The target is a putative bacterial toxin-antitoxin system toxin component of the PIN family: MIKIILDSNVIISGIVFGGKPRELLSHIVEGRLTLYLSKFIVDEILEILKRKFKYTQPMLFAVETELLSISVIIEPDNEINYIADDEDDNKILECAVSGGCDYIISGDHHLLSIAKYESIEIKSVSDFLDTI

The starting binder was a 118-residue nanobody, numbered here straight along its chain: QVQLVEYGGGSVQAGGYLRLSCVASGSTSRIGVMGWYRQAPGKERELVASIGRNGSTLYADSVKGRFTISRDNAKNTVYLQMNSLKPEDTAVYYCAAILLFSGNWDYWGQGTQVTVSS

Backbone model:
């Protein structure tokens, strides 16, 4: 089973807008991919949905419940400071390493420019969907 | 369309127990998460417990250790076992469901009354 991390904006895109990010979420729900998340990533998604998209508390509870139901929640033990001045992207790396993930899926130029961290490949949504 | 019907409400003495069930019918293949909310008179509707397709659960702090949510996916049914009931658990209990990727509680039942006497 392929193990992946999605950055927060990929998940938000799939929830709010649809498109290829939602197609990727469908693969996870159908059991073709295993999604790993941390509390940090979940909290970031909820904060952005509240602040930018004005989600109400009932909507945030719905999203939180759904995220818990489609993912494996992990709490990384080790800090990673690989990306200068981007603690949020380093948190994505921490989760991926702790989960033993095969891929990080992101639209973030900082993460994408790394291309590969240890054995973990970093791909855009489009490039990843073409792989599978 | 999805329809949700609650069963098992009623009156019980404090310290007692009740078991609620919620049966989903209709186009249920797209239901990802089911759960229970409650609303006491004059208060906002609040989450009690939720359960995902994979069995992951979420509980309100006020009911942790006393209430257990469970799910039978083959029957599209969710249960709420309520133990050690308190007068403050008195409310209308609503079953609710989230369609996959909707990001919102899309369907609600009509509610069932639970009354806990001191």
């Amino acid at each position: 089973m392929i193990k992946i991390i999605l950055d927060s904006n990929v998940i938000i895109s799939g929830i709010v807008f649809g498109g290829k990010p939602r197609e990727l979420l469908s693969h996870i729900v159908e059991g073709r991919l295993t999604l790993y998340l941390s509390k940090f990533i979940v909290d970031e998604i909820l904060e952005i949905l509240k602040r930018k998209f004005k989600y109400t508390q009932p909507m945030l509870f719905a999203v939180e419940t759904e995220l818990l139901s489609i993912s494996v929640i992990i709490e990384p033990d080790n800090e990673i400071n690989y990306i200068a001045d981007d603690e949020d992207d380093n948190k994505i790396l921490e989760c991926a390493v702790s989960g033993g993930c095969d891929y990080i899926i992101s639209g973030d130029h900082h993460l994408l420019s790394i291309a590969k961290y240890e054995s973990i490949e970093i791909k855009s949504v489009s490039d990843f969907l073409d792989t599978i | 369309q999805v329809q949700l019907v609650e069963y098992g409400g009623g009156s019980v003495q404090a310290g007692g127990y009740l078991r609620l069930s919620c049966v989903a019918s209709g186009s249920t293949s797209r239901i990802g998460v089911m759960g229970w909310y409650r609303q006491a008179p004059g208060k906002e509707r609040e989450l009690v417990a939720s359960i995902g397709r994979n069995g992951s659960t979420l509980y309100a702090d006020s009911v942790k250790g006393r209430f257990t949510i469970s799910r039978d996916n083959a029957k599209n049914t969710v249960y709420l076992q309520m133990n050690s009931l308190k007068p403050e658990d008195t409310a209308v209990y609503y079953c609710a469901a989230i369609l996959l990727f909707s990001g919102n509680w899309d369907y609600w039942g009509q509610g069932t009354q639970v009354t806990v006497s001191s």

The site lay on the target's helices, taking in I15, R22, L25, V29 and much of the stretch from P58 to I70. All structures and binding effects described here were computed, and none was measured.

The first candidate changed CDR2, and the prediction was that introducing G52->F would weaken binding. The glycine had only grazed the target's S69, and with phenylalanine the binder had no reliable modelled pose. Glycine can fit tight spaces and unusual backbone bends, so the ring may have demanded room or a loop shape that was unavailable.

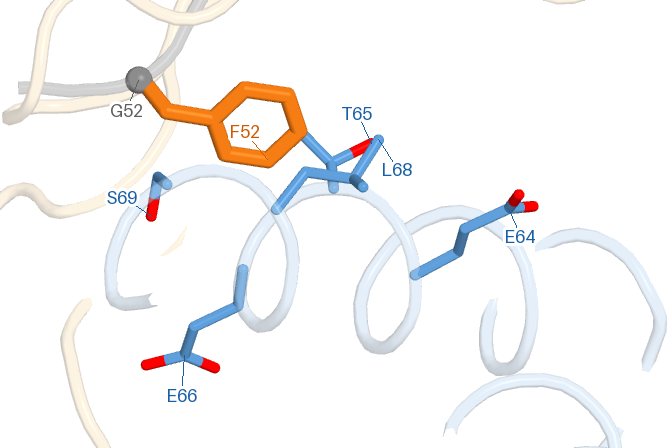
G52->F laid onto the earlier design's pose near target E64, T65, E66, L68 and S69, with the old residue gray, the new one orange and target residues blue. The close-ups each come from a single predicted structure, whose polar contacts are dashed; only those that persist from model to model count as bonds in the text.

The I98->V variant, modelled with the target, appeared to be a much stronger binder. This CDR3 residue rested against the target's A62 both before and after, while the binder's L58 gained a contact with target L68. Valine is one carbon smaller than isoleucine, and the trim may have let the binder settle more snugly on the helix. This became the best design so far.

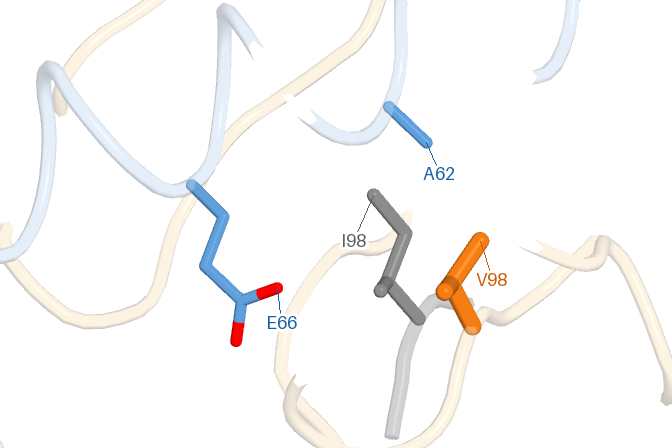
I98->V beside target A62 and E66.

Once L58->Y was introduced into that design, the predicted interaction weakened sharply. The CDR2 leucine had nestled against the target's F61, E64, T65 and L68, whereas tyrosine left no dependable pose. A long, rigid ring with a polar tip probably fitted poorly where leucine had met several neighbours at once, and the leucine stayed.

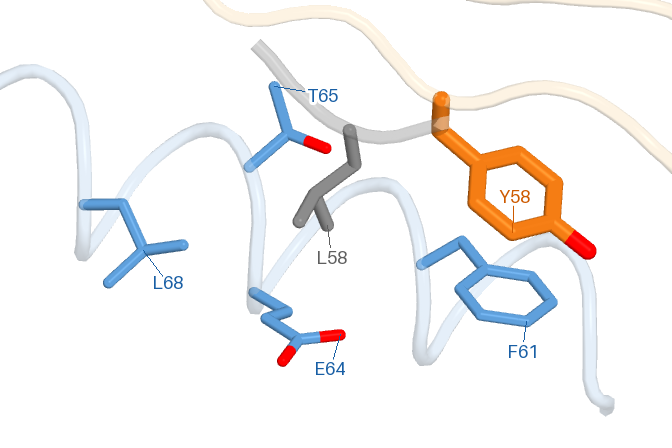
L58->Y with target F61, E64, T65 and L68.

Next came S56->A in CDR2, which neither helped nor hurt computed binding. Serine had hydrogen-bonded to the backbone of the target's L68 and leaned on L68 and S69. Alanine gave up the bond but kept both packing contacts, suggesting that the hydroxyl contributed little. The mutation was not adopted at this point.

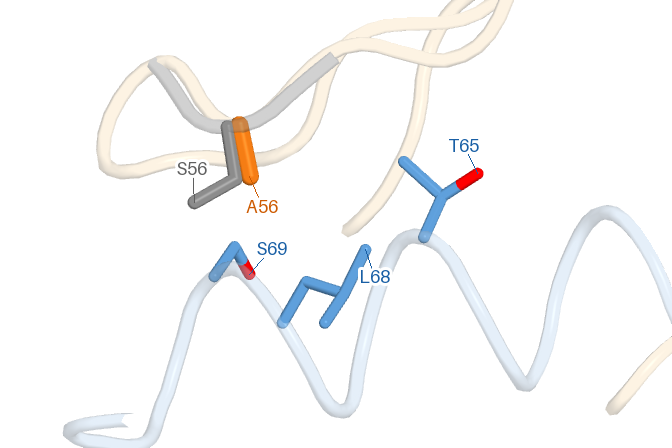
S56->A with target T65, L68 and S69.

Carrying F101->Y, the binder was predicted to bind less well than the best design so far. This CDR3 phenylalanine had lain against the target's R22, L25, V29, E66 and I70, with its own backbone hydrogen-bonded to E66. Tyrosine kept only R22, L25 and V29, and the binder's L100 also lost its contact with V29. The added hydroxyl may have been too much for a snug, largely greasy pocket, so phenylalanine remained.

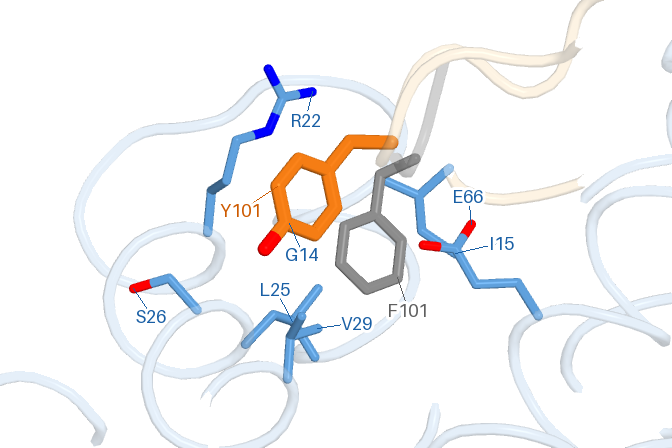
F101->Y among target G14, I15, R22, L25, S26, V29 and E66.

If I51->A and G52->P were introduced together, binding was expected to weaken greatly. Both CDR2 residues had brushed the target's T65, and the glycine also S69, but the double mutant could not be placed with confidence. Proline restricts the backbone and alanine removes bulk that may support the loop. Either could have been responsible, and neither was kept.

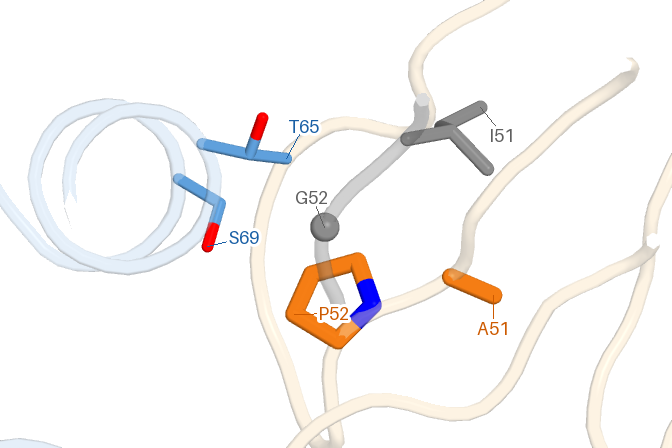
I51->A and G52->P near target T65 and S69.

In its modelled complex, the T57->A variant looked like a stronger binder. Neither threonine nor alanine made lasting contact with the target from this CDR2 position, so the contacts did not explain the gain. An indirect effect on the loop was possible. The mutation joined I98->V in the best design so far.

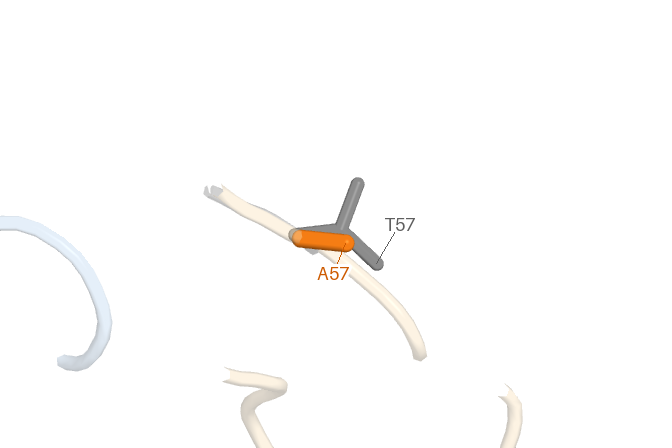
T57->A, with no target residue close enough to be drawn.

With S56->A and N104->I added as a pair, the predicted interaction strengthened. Binder A56 again gave up the hydrogen bond to the target's L68 backbone while staying against L68 and S69. In CDR3, position 104 only skimmed target M59, whether as asparagine or isoleucine. Both changes made the surface less polar, but the contacts offered no clear explanation. S56->A had been neutral alone in an earlier design, and N104->I was never tested alone, so the gain belonged to the pair. Both were carried forward.

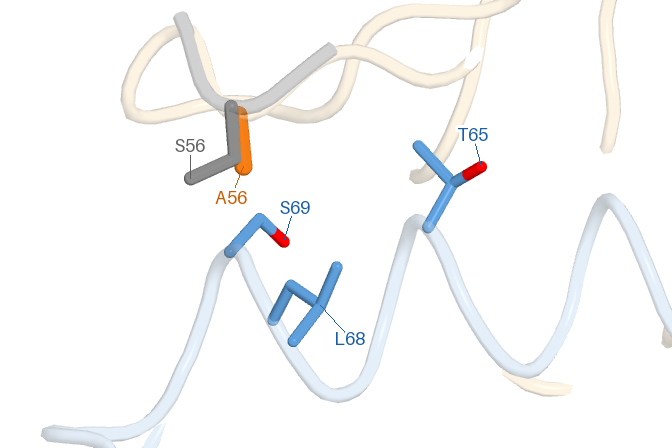
S56->A, one of the two mutations, beside target T65, L68 and S69.

The next candidate tested V33->H in CDR1, which badly hurt computed binding. Valine had sat against the target's T65 and E66, in the middle of the bound helix, and histidine yielded no trustworthy pose. Its larger, polar ring probably could not be accommodated so close to the helix. Valine was retained.

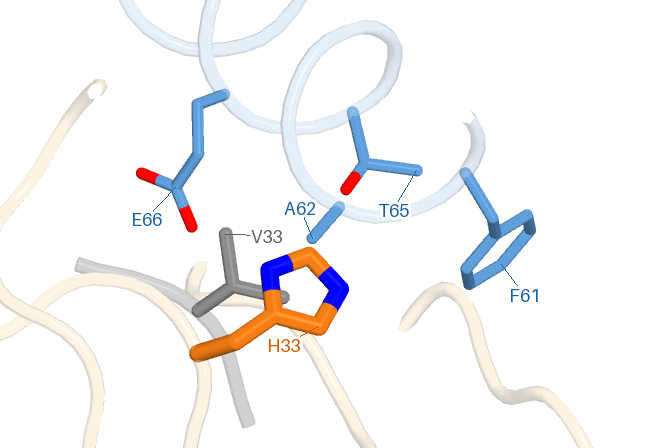
V33->H facing target F61, A62, T65 and E66.

With L100->A in CDR3, the binder fell behind the best design so far in predicted binding. Leucine had made a hydrophobic contact with the target's V29, while alanine lost it and had only glancing contact with R22 and E66. A methyl group was apparently too short to reach the valine, and the mutation was dropped.

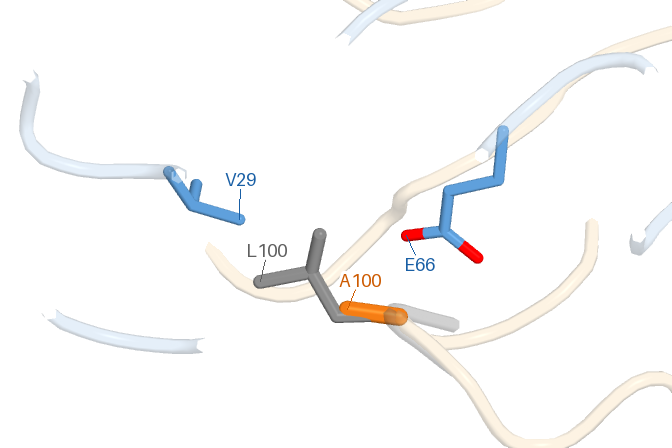
L100->A near target V29 and E66.

Introducing I51->H was predicted to leave binding about the same. Both side chains were at the fringe of the target's T65, although the binder's N54 stopped packing against S69 in the variant. Tolerance of such different chemistry suggested that this CDR2 position did little for recognition. Isoleucine stayed in place.

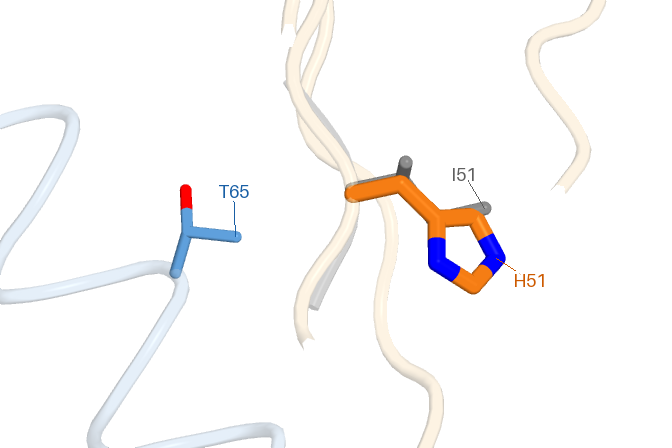
I51->H near target T65.

The N54->D variant came out of modelling as a seemingly weaker binder. The CDR2 asparagine had packed against the target's S69 and hydrogen-bonded to its backbone. Aspartate kept the packing and bonded to S69 through both its side chain and its own backbone, and the backbone of binder R53 added another bond to S69. However, the bond to the target's backbone was gone. Aspartate lacks asparagine's hydrogen-bond donor and brings a negative charge toward a helix bearing E64 and E66, either of which might have outweighed the new bonds. Asparagine was kept.

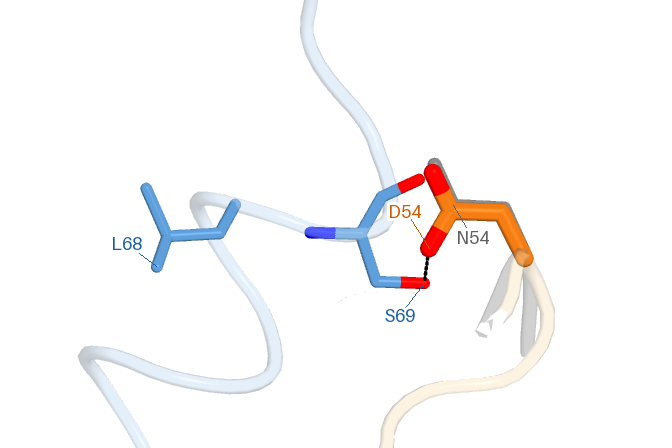
N54->D beside target L68 and S69.

After S50->T was introduced in CDR2, the computed interaction was essentially unaltered. Like serine, threonine hydrogen-bonded to the target's T65 and lay against F61 and T65. The binder's V33 picked up target A62, and its L47 picked up target P58, without evident benefit. A small hydroxyl side chain seemed to serve in either form, and the design kept serine.

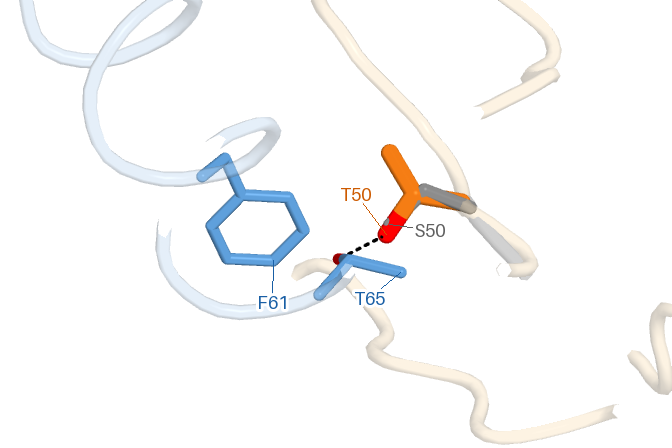
S50->T with target F61 and T65.

Another candidate tried F101->W, which hurt predicted binding. Tryptophan preserved all of phenylalanine's packing and reached the target's I15 and L67 as well, but lost the backbone hydrogen bond to E66. Tyrosine had lost that same bond, suggesting that larger rings shifted CDR3 out of its preferred position. The wider reach did not compensate, and phenylalanine stayed.

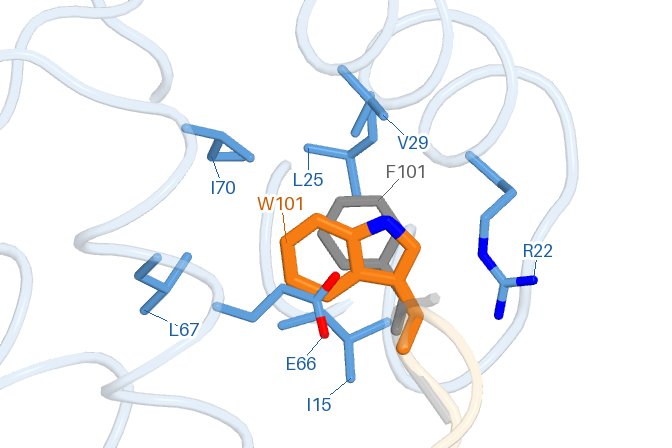
F101->W among target I15, R22, L25, V29, E66, L67 and I70.

Bearing G52->Y, the binder was predicted to be far weaker than the best design so far. Glycine had made only faint contact with the target's T65 and S69, yet tyrosine, like phenylalanine before it, left no credible pose. The glycine probably mattered for its small size or backbone freedom, and it was retained.

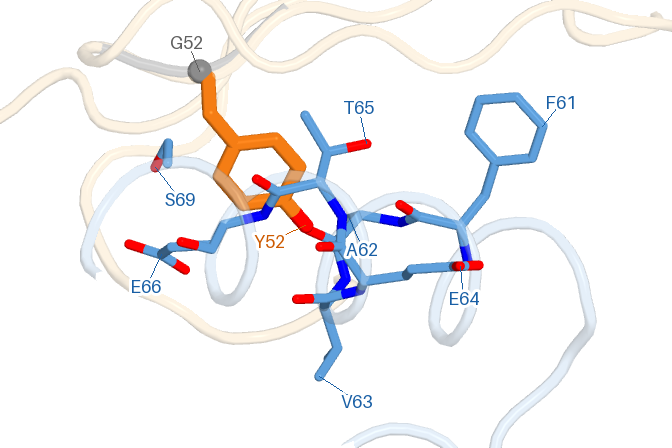
G52->Y laid onto the earlier design's pose near target F61 through E66 and S69.

The best design overall carried S56->A, T57->A, I98->V and N104->I. It had a confidently modelled interface and was predicted to bind far better than the starting nanobody.

Its sequence was: QVQLVEYGGGSVQAGGYLRLSCVASGSTSRIGVMGWYRQAPGKERELVASIGRNGAALYADSVKGRFTISRDNAKNTVYLQMNSLKPEDTAVYYCAAVLLFSGIWDYWGQGTQVTVSS

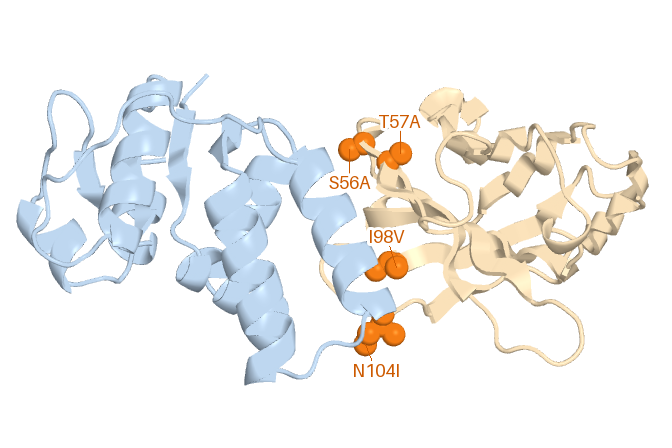
The whole final complex, with the target pale blue, the binder pale orange and side chains that differ from the start as orange spheres.

For this target, the predictions favor compact, mostly hydrophobic side chains along the helix from P58 to I70. On the binder, that means valine at 33 against target T65 and E66, leucine at 58 against F61, E64, T65 and L68, and valine rather than isoleucine at 98 against A62. Binder L47, R53 and W105 also lined the final interface, but were never varied. In CDR3, the models prefer leucine's reach at 100 toward target V29, and phenylalanine at 101 among R22, L25, V29 and I70, with its backbone bonded to E66.

The favored polar contacts are a small hydroxyl side chain at binder position 50 for target T65 and a neutral amide at 54 for the backbone of S69. Alanine suffices at 56, where it helped in combination with isoleucine at 104, and is preferred at 57 despite making no steady contact. The predictions argue against replacing glycine at 52 with an aromatic residue, putting histidine at 33 or tyrosine at 58, enlarging the ring at 101, shortening 100 to alanine, or placing aspartate at 54. Extra contacts alone did not ensure better predicted binding, and the largest gain came from making a side chain slightly smaller.